# Side-chain changes in a minibinder against a bacterial molybdenum cofactor carrier

Target, the molybdenum cofactor carrier: MVMLKKIVSGGQTGADRAALDVAVKFNIDHGGWIPKGRRAEDGPLKEKYRLAETGSEDYRERTKLNVIDSDGTVILSRGDLTGGSKFTRTFAKLMGRPNCYIDLLQSEEFEAAVILKSFILENQIRVLNVAGPRQSTMPGIYADVKTILEVLLYLLFLDTRKDRETRAYIPSEPFREEFPQDLNACMDLLYQGIPLKTRTFIARLKPTDIPVLYFTFLDYIRHRVGFDTENKSLFQDCAESMDDTGCSIEDAVMVILKQFKRELEKDHILRVIQ

Starting binder: MSLSERIYKELEEEVYEMRESAKEFIKRIKEKNPGLSEEEIQKIKRKVNRALVEQFFRLFRKAFKKLYFQ

Here is the predicted structure of the unmutated complex.
């Protein structure tokens, strides 16, 4: 079942940015409308985010377009809606578009994710518009929204999972002597430690199933490469690969997994040709 | 019942128990510390919720491993 295909927002700090960052992290398509000049409170939005500019510097124009060009809008905030968040919900209601306000004073993060899952399924939402306050007006909102959306993705992927056992396995916890110091050494380590059937499974995963790599391999990679014991050298190499100074350990694991998959795809193609 | 349905049901039950346990923990904190402000209570709730979410992620990842491997 193909449910959530794309996450869009206005590109602002706080709720908007968290939504984009979760989408990028889990290889979910992202987008949205942003004001002329890629305007956001922390400066022009970085080019890595594939948002389209409106013809206006007015935040309201991009908000209207994001409501209309999505299948439904969730607003994540605390207390009575004000300002831009209130405008978003009011406009969605006026246009008869599916909308959902989740008040984080009333719902903890897991409950919020369950409510959002129900909203997505009941309205058959494939393109989700995420709205809420900017970071400066509601500190902590970025972290809360990021967590809620990650729990949501776990729930959605579990819900759409078909029964399928592979003949593959994830190796038991590796014996640790030394940790890889950079991505190249990491790739060599993973090639040697991950069985052929498991490498074949990884190579053949569809792009839409890349989150499965994260969900199943996070603990293995984190432990195997020494992120639990602060392997700063490898972490720095992963962070530089992303061109992002705000890289988390989870982001670094995804960098490793995506690169490993790309290299396995090359080997798979070469083996088939030969 | 399919493997995925069984795993989902077991996960739902475990998550429910974890959430109920967290509520009871917060209730006991309030009872033992009646002088806590609402702000202090919310700070404790955020810490408890953060720990709860970390355990959810571990349980979910374990479930996904069962669905795909072994």

The site is mostly helical, running from the target's Phe110 past Val151, Tyr154 and Leu158 to Phe215, with the Arg161–Ile170 loop alongside. The binder has two helices and meets it mainly through helix 2 and a short tail. Below, residues numbered up to 70 are the binder's, and higher numbers are the target's. All structures and binding changes are computational predictions, not observations.

## Helix 2 and the tail

The first candidate is S4Q+R61L+F64L+K65L. Ser4 grazes Arg161, Phe64 lies against Tyr154, Phe157, Leu158 and Phe215, and Arg61 and Lys65 both form salt bridges with Asp219. The set yields a much looser predicted binder, with no reliable pose. Losing both partners of Asp219 may contribute, but the changes can't be separated.

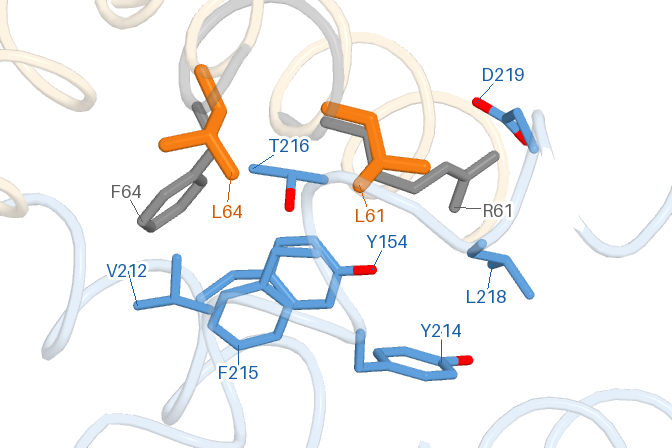
R61L and F64L overlaid on the earlier pose near Tyr154, Phe215 and Asp219, with old side chains gray, new ones orange and target residues blue. In every panel, a dashed line is a polar contact in that particular model; the text counts only contacts that most of the models share.

Next is S2T+R46K+N49D+Q70E. Ser2 has no steady partner, Arg46 pairs with Asp144 but sits near Arg78, Asn49 hydrogen-bonds to Glu109, and Gln70 brushes Ala168 and Tyr169. This variant gains predicted affinity and becomes the working design. Lys46 pairs with both Glu109 and Asp144, while Glu70 rests on Arg167 and makes a backbone hydrogen bond with Ala168. Thr2 and Asp49 make only light contact. Better charge matching is a plausible reason, though no single change can be credited.

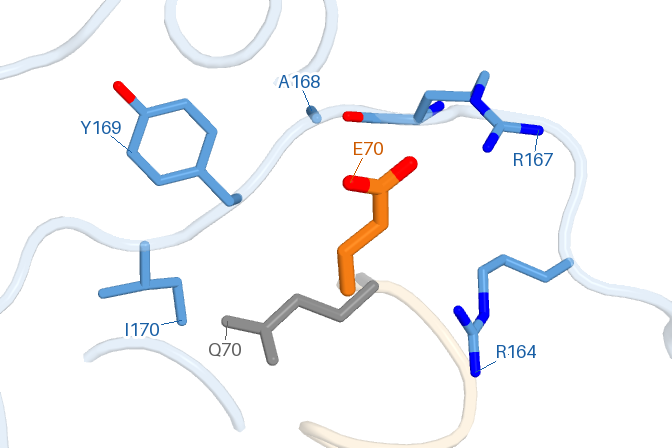
Q70E beside Arg167, Ala168 and Tyr169.

F69I replaces a ring touching Ala168, Tyr169, Ile170, Phe201, Thr216 and Phe217. Predicted affinity improves, and Ile69 is carried forward. The pose shifts: Ile69 keeps four of those neighbors and adds a backbone hydrogen bond to Arg167, while Tyr8 reaches Arg161 and Lys162. The smaller, branched side chain probably lets the binder settle better against the loop.

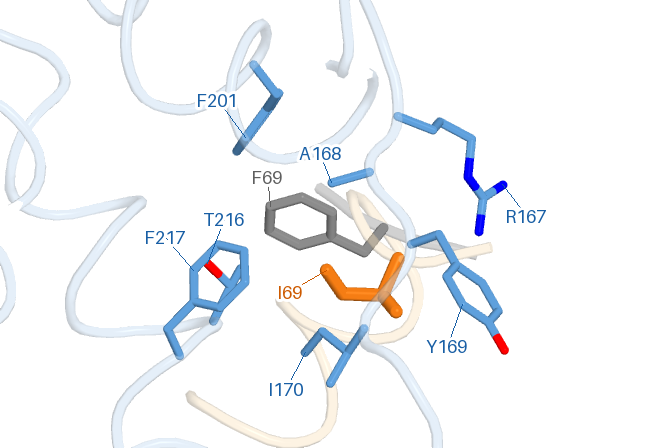
F69I among Ala168, Ile170, Thr216 and Phe217.

In F57Y+R61H+F64I, Phe57 starts on Glu150, Val151 and Tyr154, Arg61 on Phe215, Leu218 and Asp219, and Phe64 on Phe157 and Phe215. The thing to know is that the trio greatly weakens the modelled interaction. Tyr57 stays on Val151 and Tyr154, Ile64 makes only glancing contact, and His61 trades arginine's partners for Tyr154. Histidine may be too short to stand in.

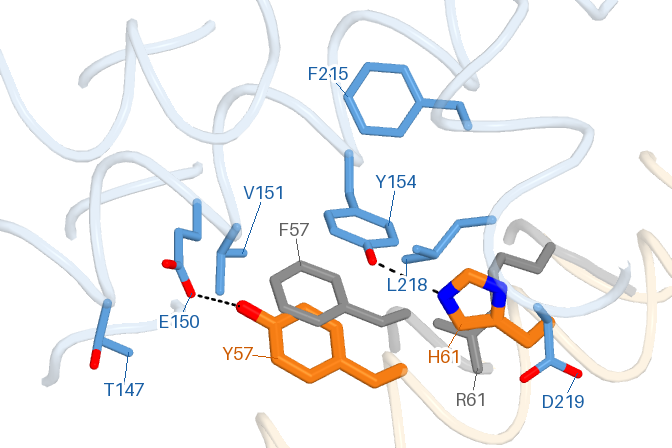
R61H and F57Y around Val151, Tyr154, Phe215 and Asp219.

Y68Q removes a ring resting on Arg164, Phe201, Val212 and Thr216. It yields a looser predicted binder. The pose moves, and Gln68 hydrogen-bonds to Lys162, Glu165 and Thr166 in the loop. Those bonds apparently don't repay the lost hydrophobic packing.

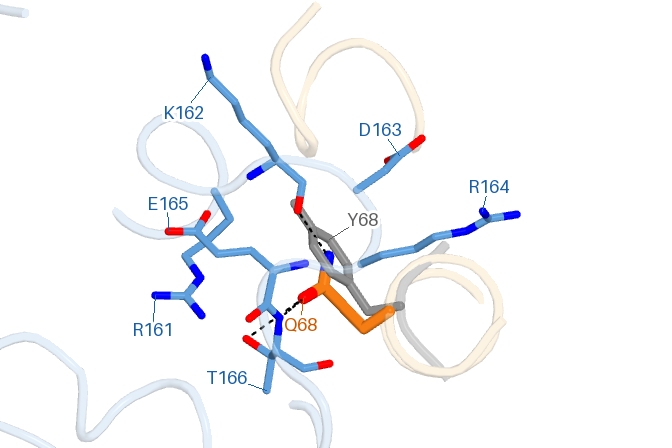
Y68Q near Lys162, Glu165 and Thr166, with the earlier binder overlaid on the new pose.

## Around Tyr154, Phe215 and Ile170

L3R+F57Y+F64I alters Leu3, which skims Arg164, along with Phe57 on Val151 and Tyr154 and Phe64 on Phe157 and Phe215. The variant gains computed affinity and is the new working design. Tyr57 and Ile64 retain those partners. The contacts don't explain the gain, since Arg3 sits near the like-charged Arg167 and Arg61 loses its salt bridge. Still, F57Y and F64I also appeared alongside R61H, which points to histidine as the likely problem there.

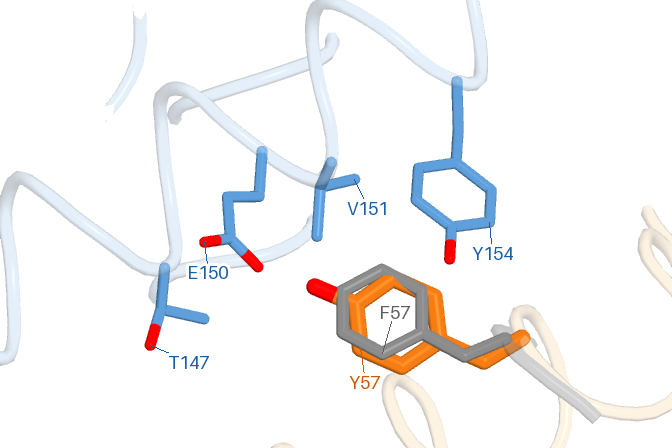
F57Y beside Glu150, Val151 and Tyr154.

I69F restores the ring where isoleucine touches Ile170, Thr216 and Phe217. Predicted affinity drops sharply. Phe69 picks up Ala168 and Tyr169 but leaves Phe217, and both the Tyr68–Ala168 backbone bond and Glu70's contact with Arg167 disappear. The extra bulk seems to unseat the neighboring residues.

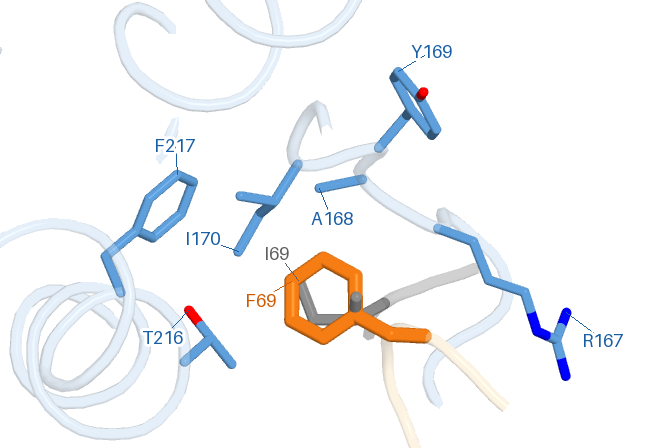
I69F among Ala168, Tyr169, Ile170 and Phe217.

R61M changes an arginine lying along Phe215 and Leu218. On its own, it greatly weakens the predicted interaction. Met61 keeps only Phe215. Arginine's reach may matter, as may its charge near Asp219, although the working design has no salt bridge here to lose.

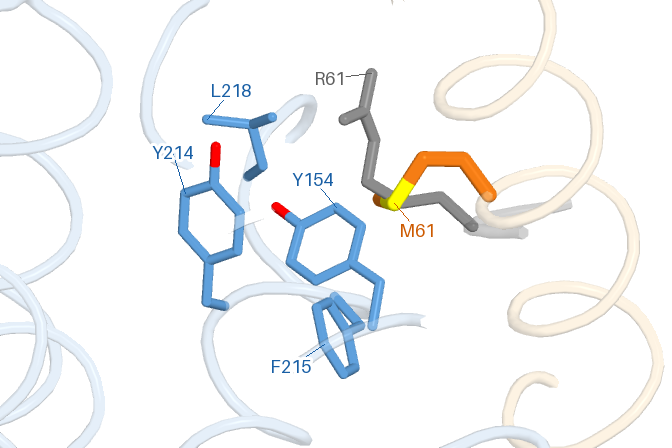
R61M next to Phe215 and Leu218.

L52M+F60Y+L67W involves Leu52 on Phe110, Phe60 amid Tyr154, Phe157, Leu158 and Phe215, and Leu67 at the edge of the loop. The result is a far looser predicted binder that has no dependable pose. Burying a hydroxyl at position 60 could be costly, but the other changes may share the blame.

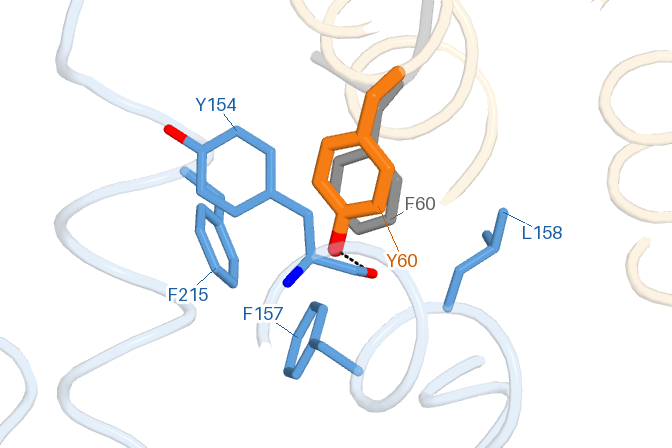
F60Y with Tyr154, Phe157, Leu158 and Phe215.

I69Y puts tyrosine in place of the isoleucine on Ile170, Thr216 and Phe217. This variant loses a great deal of modelled affinity. Tyr69 holds only Ile170, and helix 1 gives up contacts, even as Arg61 regains Asp219. As with phenylalanine, a ring appears to fit this spot poorly.

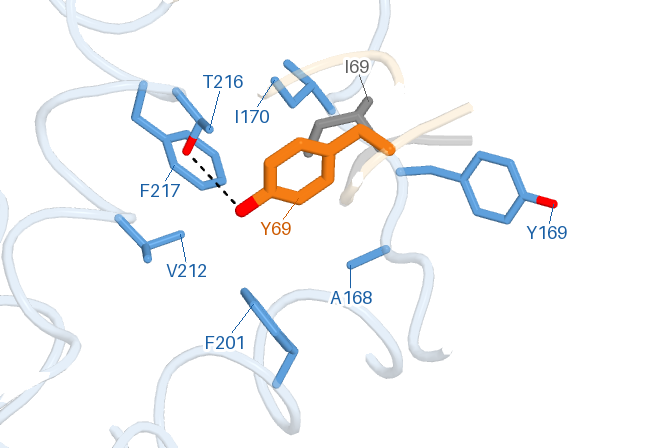
I69Y near Ile170, Thr216 and Phe217.

## The central patch and its flanking loop

S4V+F60I+L67M+E70K changes Ser4 on Asp163, Phe60 in its hydrophobic cluster, the lightly engaged Leu67, and Glu70, which now pairs with Lys197. Predicted affinity is much diminished, and no convincing pose emerges. Isoleucine may underfill the cluster, and Lys70 would bring positive charge toward Arg167 and Lys197.

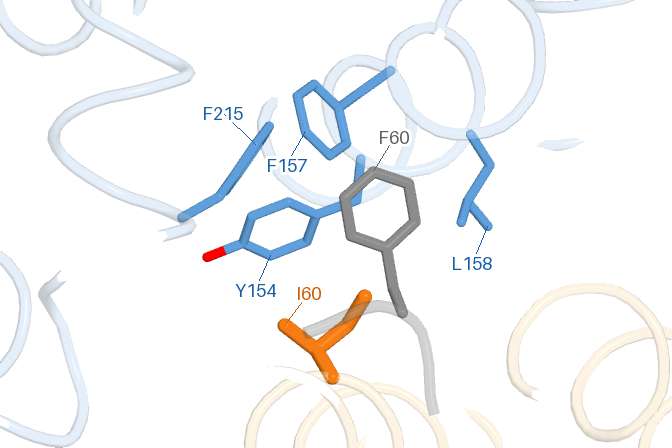
F60I with Tyr154, Phe157, Leu158 and Phe215.

In E12Y+Y57W+F60Y+Y68E, Glu12 begins paired with Arg161, Tyr57 on Val151 and Tyr154, Phe60 in the cluster, and Tyr68 on Phe201, Val212 and the loop. Together the changes severely weaken the computed interaction, leaving the pose uncertain. A carboxylate would be a poor match for Phe201 and Val212, though it is only one suspect.

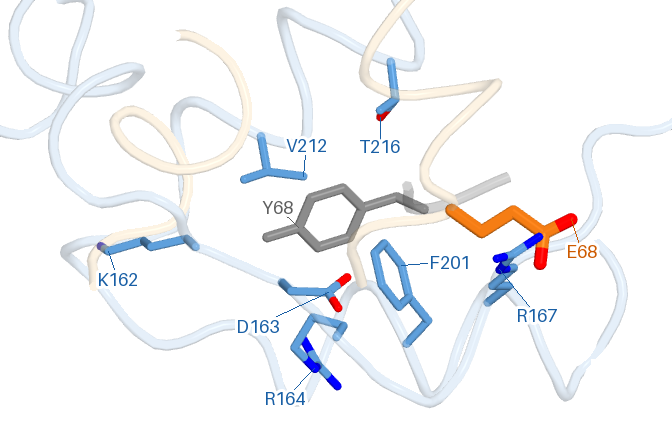
Y68E overlaid on the earlier pose, near Arg164, Phe201 and Val212.

R3L+R19K+I64V affects Arg3 near Arg167, Arg19 on Phe110 and Glu111, and Ile64 on Phe157 and Phe215. It yields a much looser predicted binder. Leu3 has no lasting contact, Lys19 misses the Glu111 salt bridge, and Val64 no longer reaches Phe157. Shortened side chains may add up to the loss.

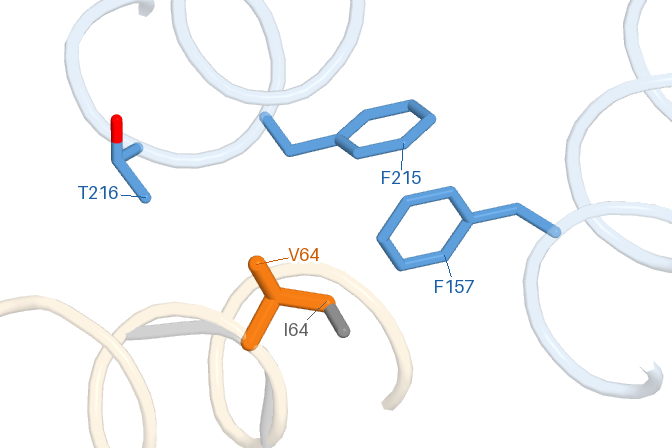
I64V beside Phe157 and Phe215.

With D49N+L67A+Y68S+E70Q, the outgoing residues are Asp49 at the backbone of Glu109 and Phe110, Leu67 skirting the loop, Tyr68 on Phe201 and Val212, and Glu70 on Arg167 and Lys197. Expected affinity falls steeply. Asn49 keeps the backbone bonds, but Ala67 has no steady contact, and Ser68 and Gln70 only brush the target. The loosened C-terminal end is the likeliest cause.

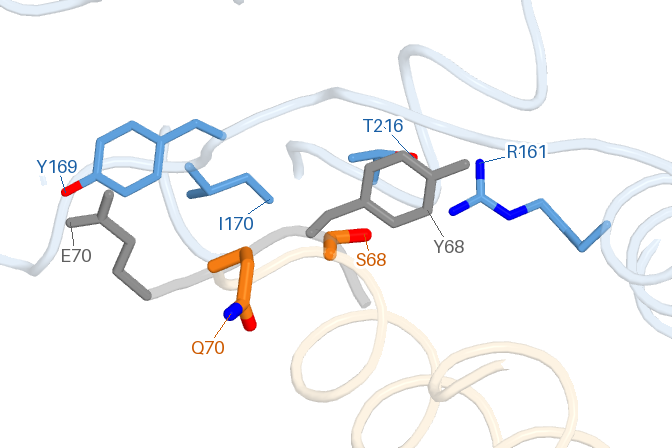
Y68S and E70Q near Tyr169, Ile170 and Thr216, with the earlier binder overlaid on the new pose.

Y57Q+I64R+L67V replaces Tyr57 on Val151 and Tyr154, Ile64 on Phe157 and Phe215, and the peripheral Leu67. Predicted affinity is far below that of the working design, with no trustworthy pose. Putting polar and charged groups on these hydrophobic surfaces probably hurts.

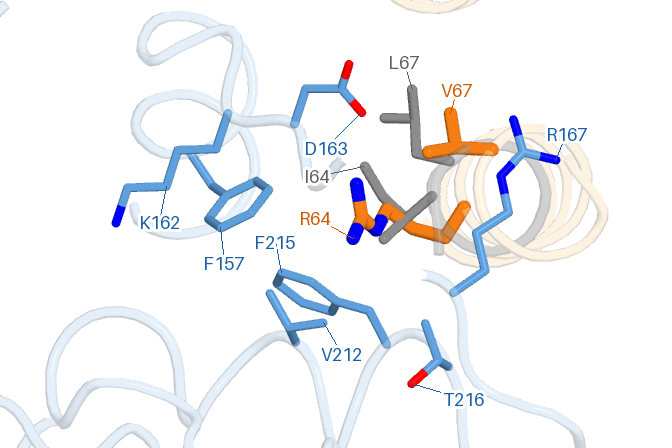
I64R and L67V overlaid on the earlier pose, near Phe157, Phe215 and Lys162.

## What the target wants

The best design carries S2T+L3R+R46K+N49D+F57Y+F64I+F69I+Q70E. It is predicted to bind far better than the starting binder, with a confidently modelled interface.

Final binder: MTRSERIYKELEEEVYEMRESAKEFIKRIKEKNPGLSEEEIQKIKKKVDRALVEQFYRLFRKAIKKLYIE

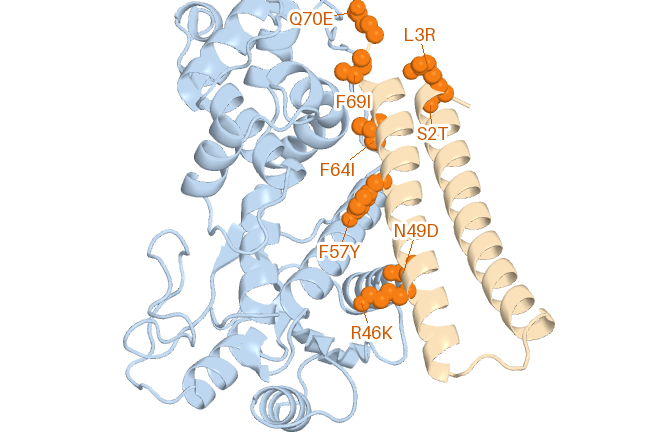
The final complex, with the target pale blue, the binder pale orange and changed side chains as orange spheres.

The predictions favor a hydrophobic stripe along helix 2: Val53, Phe56, Tyr57, Phe60 and Ile64, covering the target from Phe110 through Tyr154 to Phe215. Single changes give the clearest evidence, supporting long, basic Arg61 beside Phe215 and Leu218, aromatic Tyr68 on Phe201 and Val212, and compact Ile69 against Ile170, Thr216 and Phe217.

At the rim, the favored model pairs Glu12 with Arg161, Arg19 with Glu111, Lys65 with Asp219 and Glu70 with Lys197, though none is tested alone.

The predictions disfavor rings at 69, methionine at 61 and glutamine at 68. Evidence from combined changes also argues, less firmly, against replacing Phe60, putting valine or arginine at 64, or removing the negative charge at 70.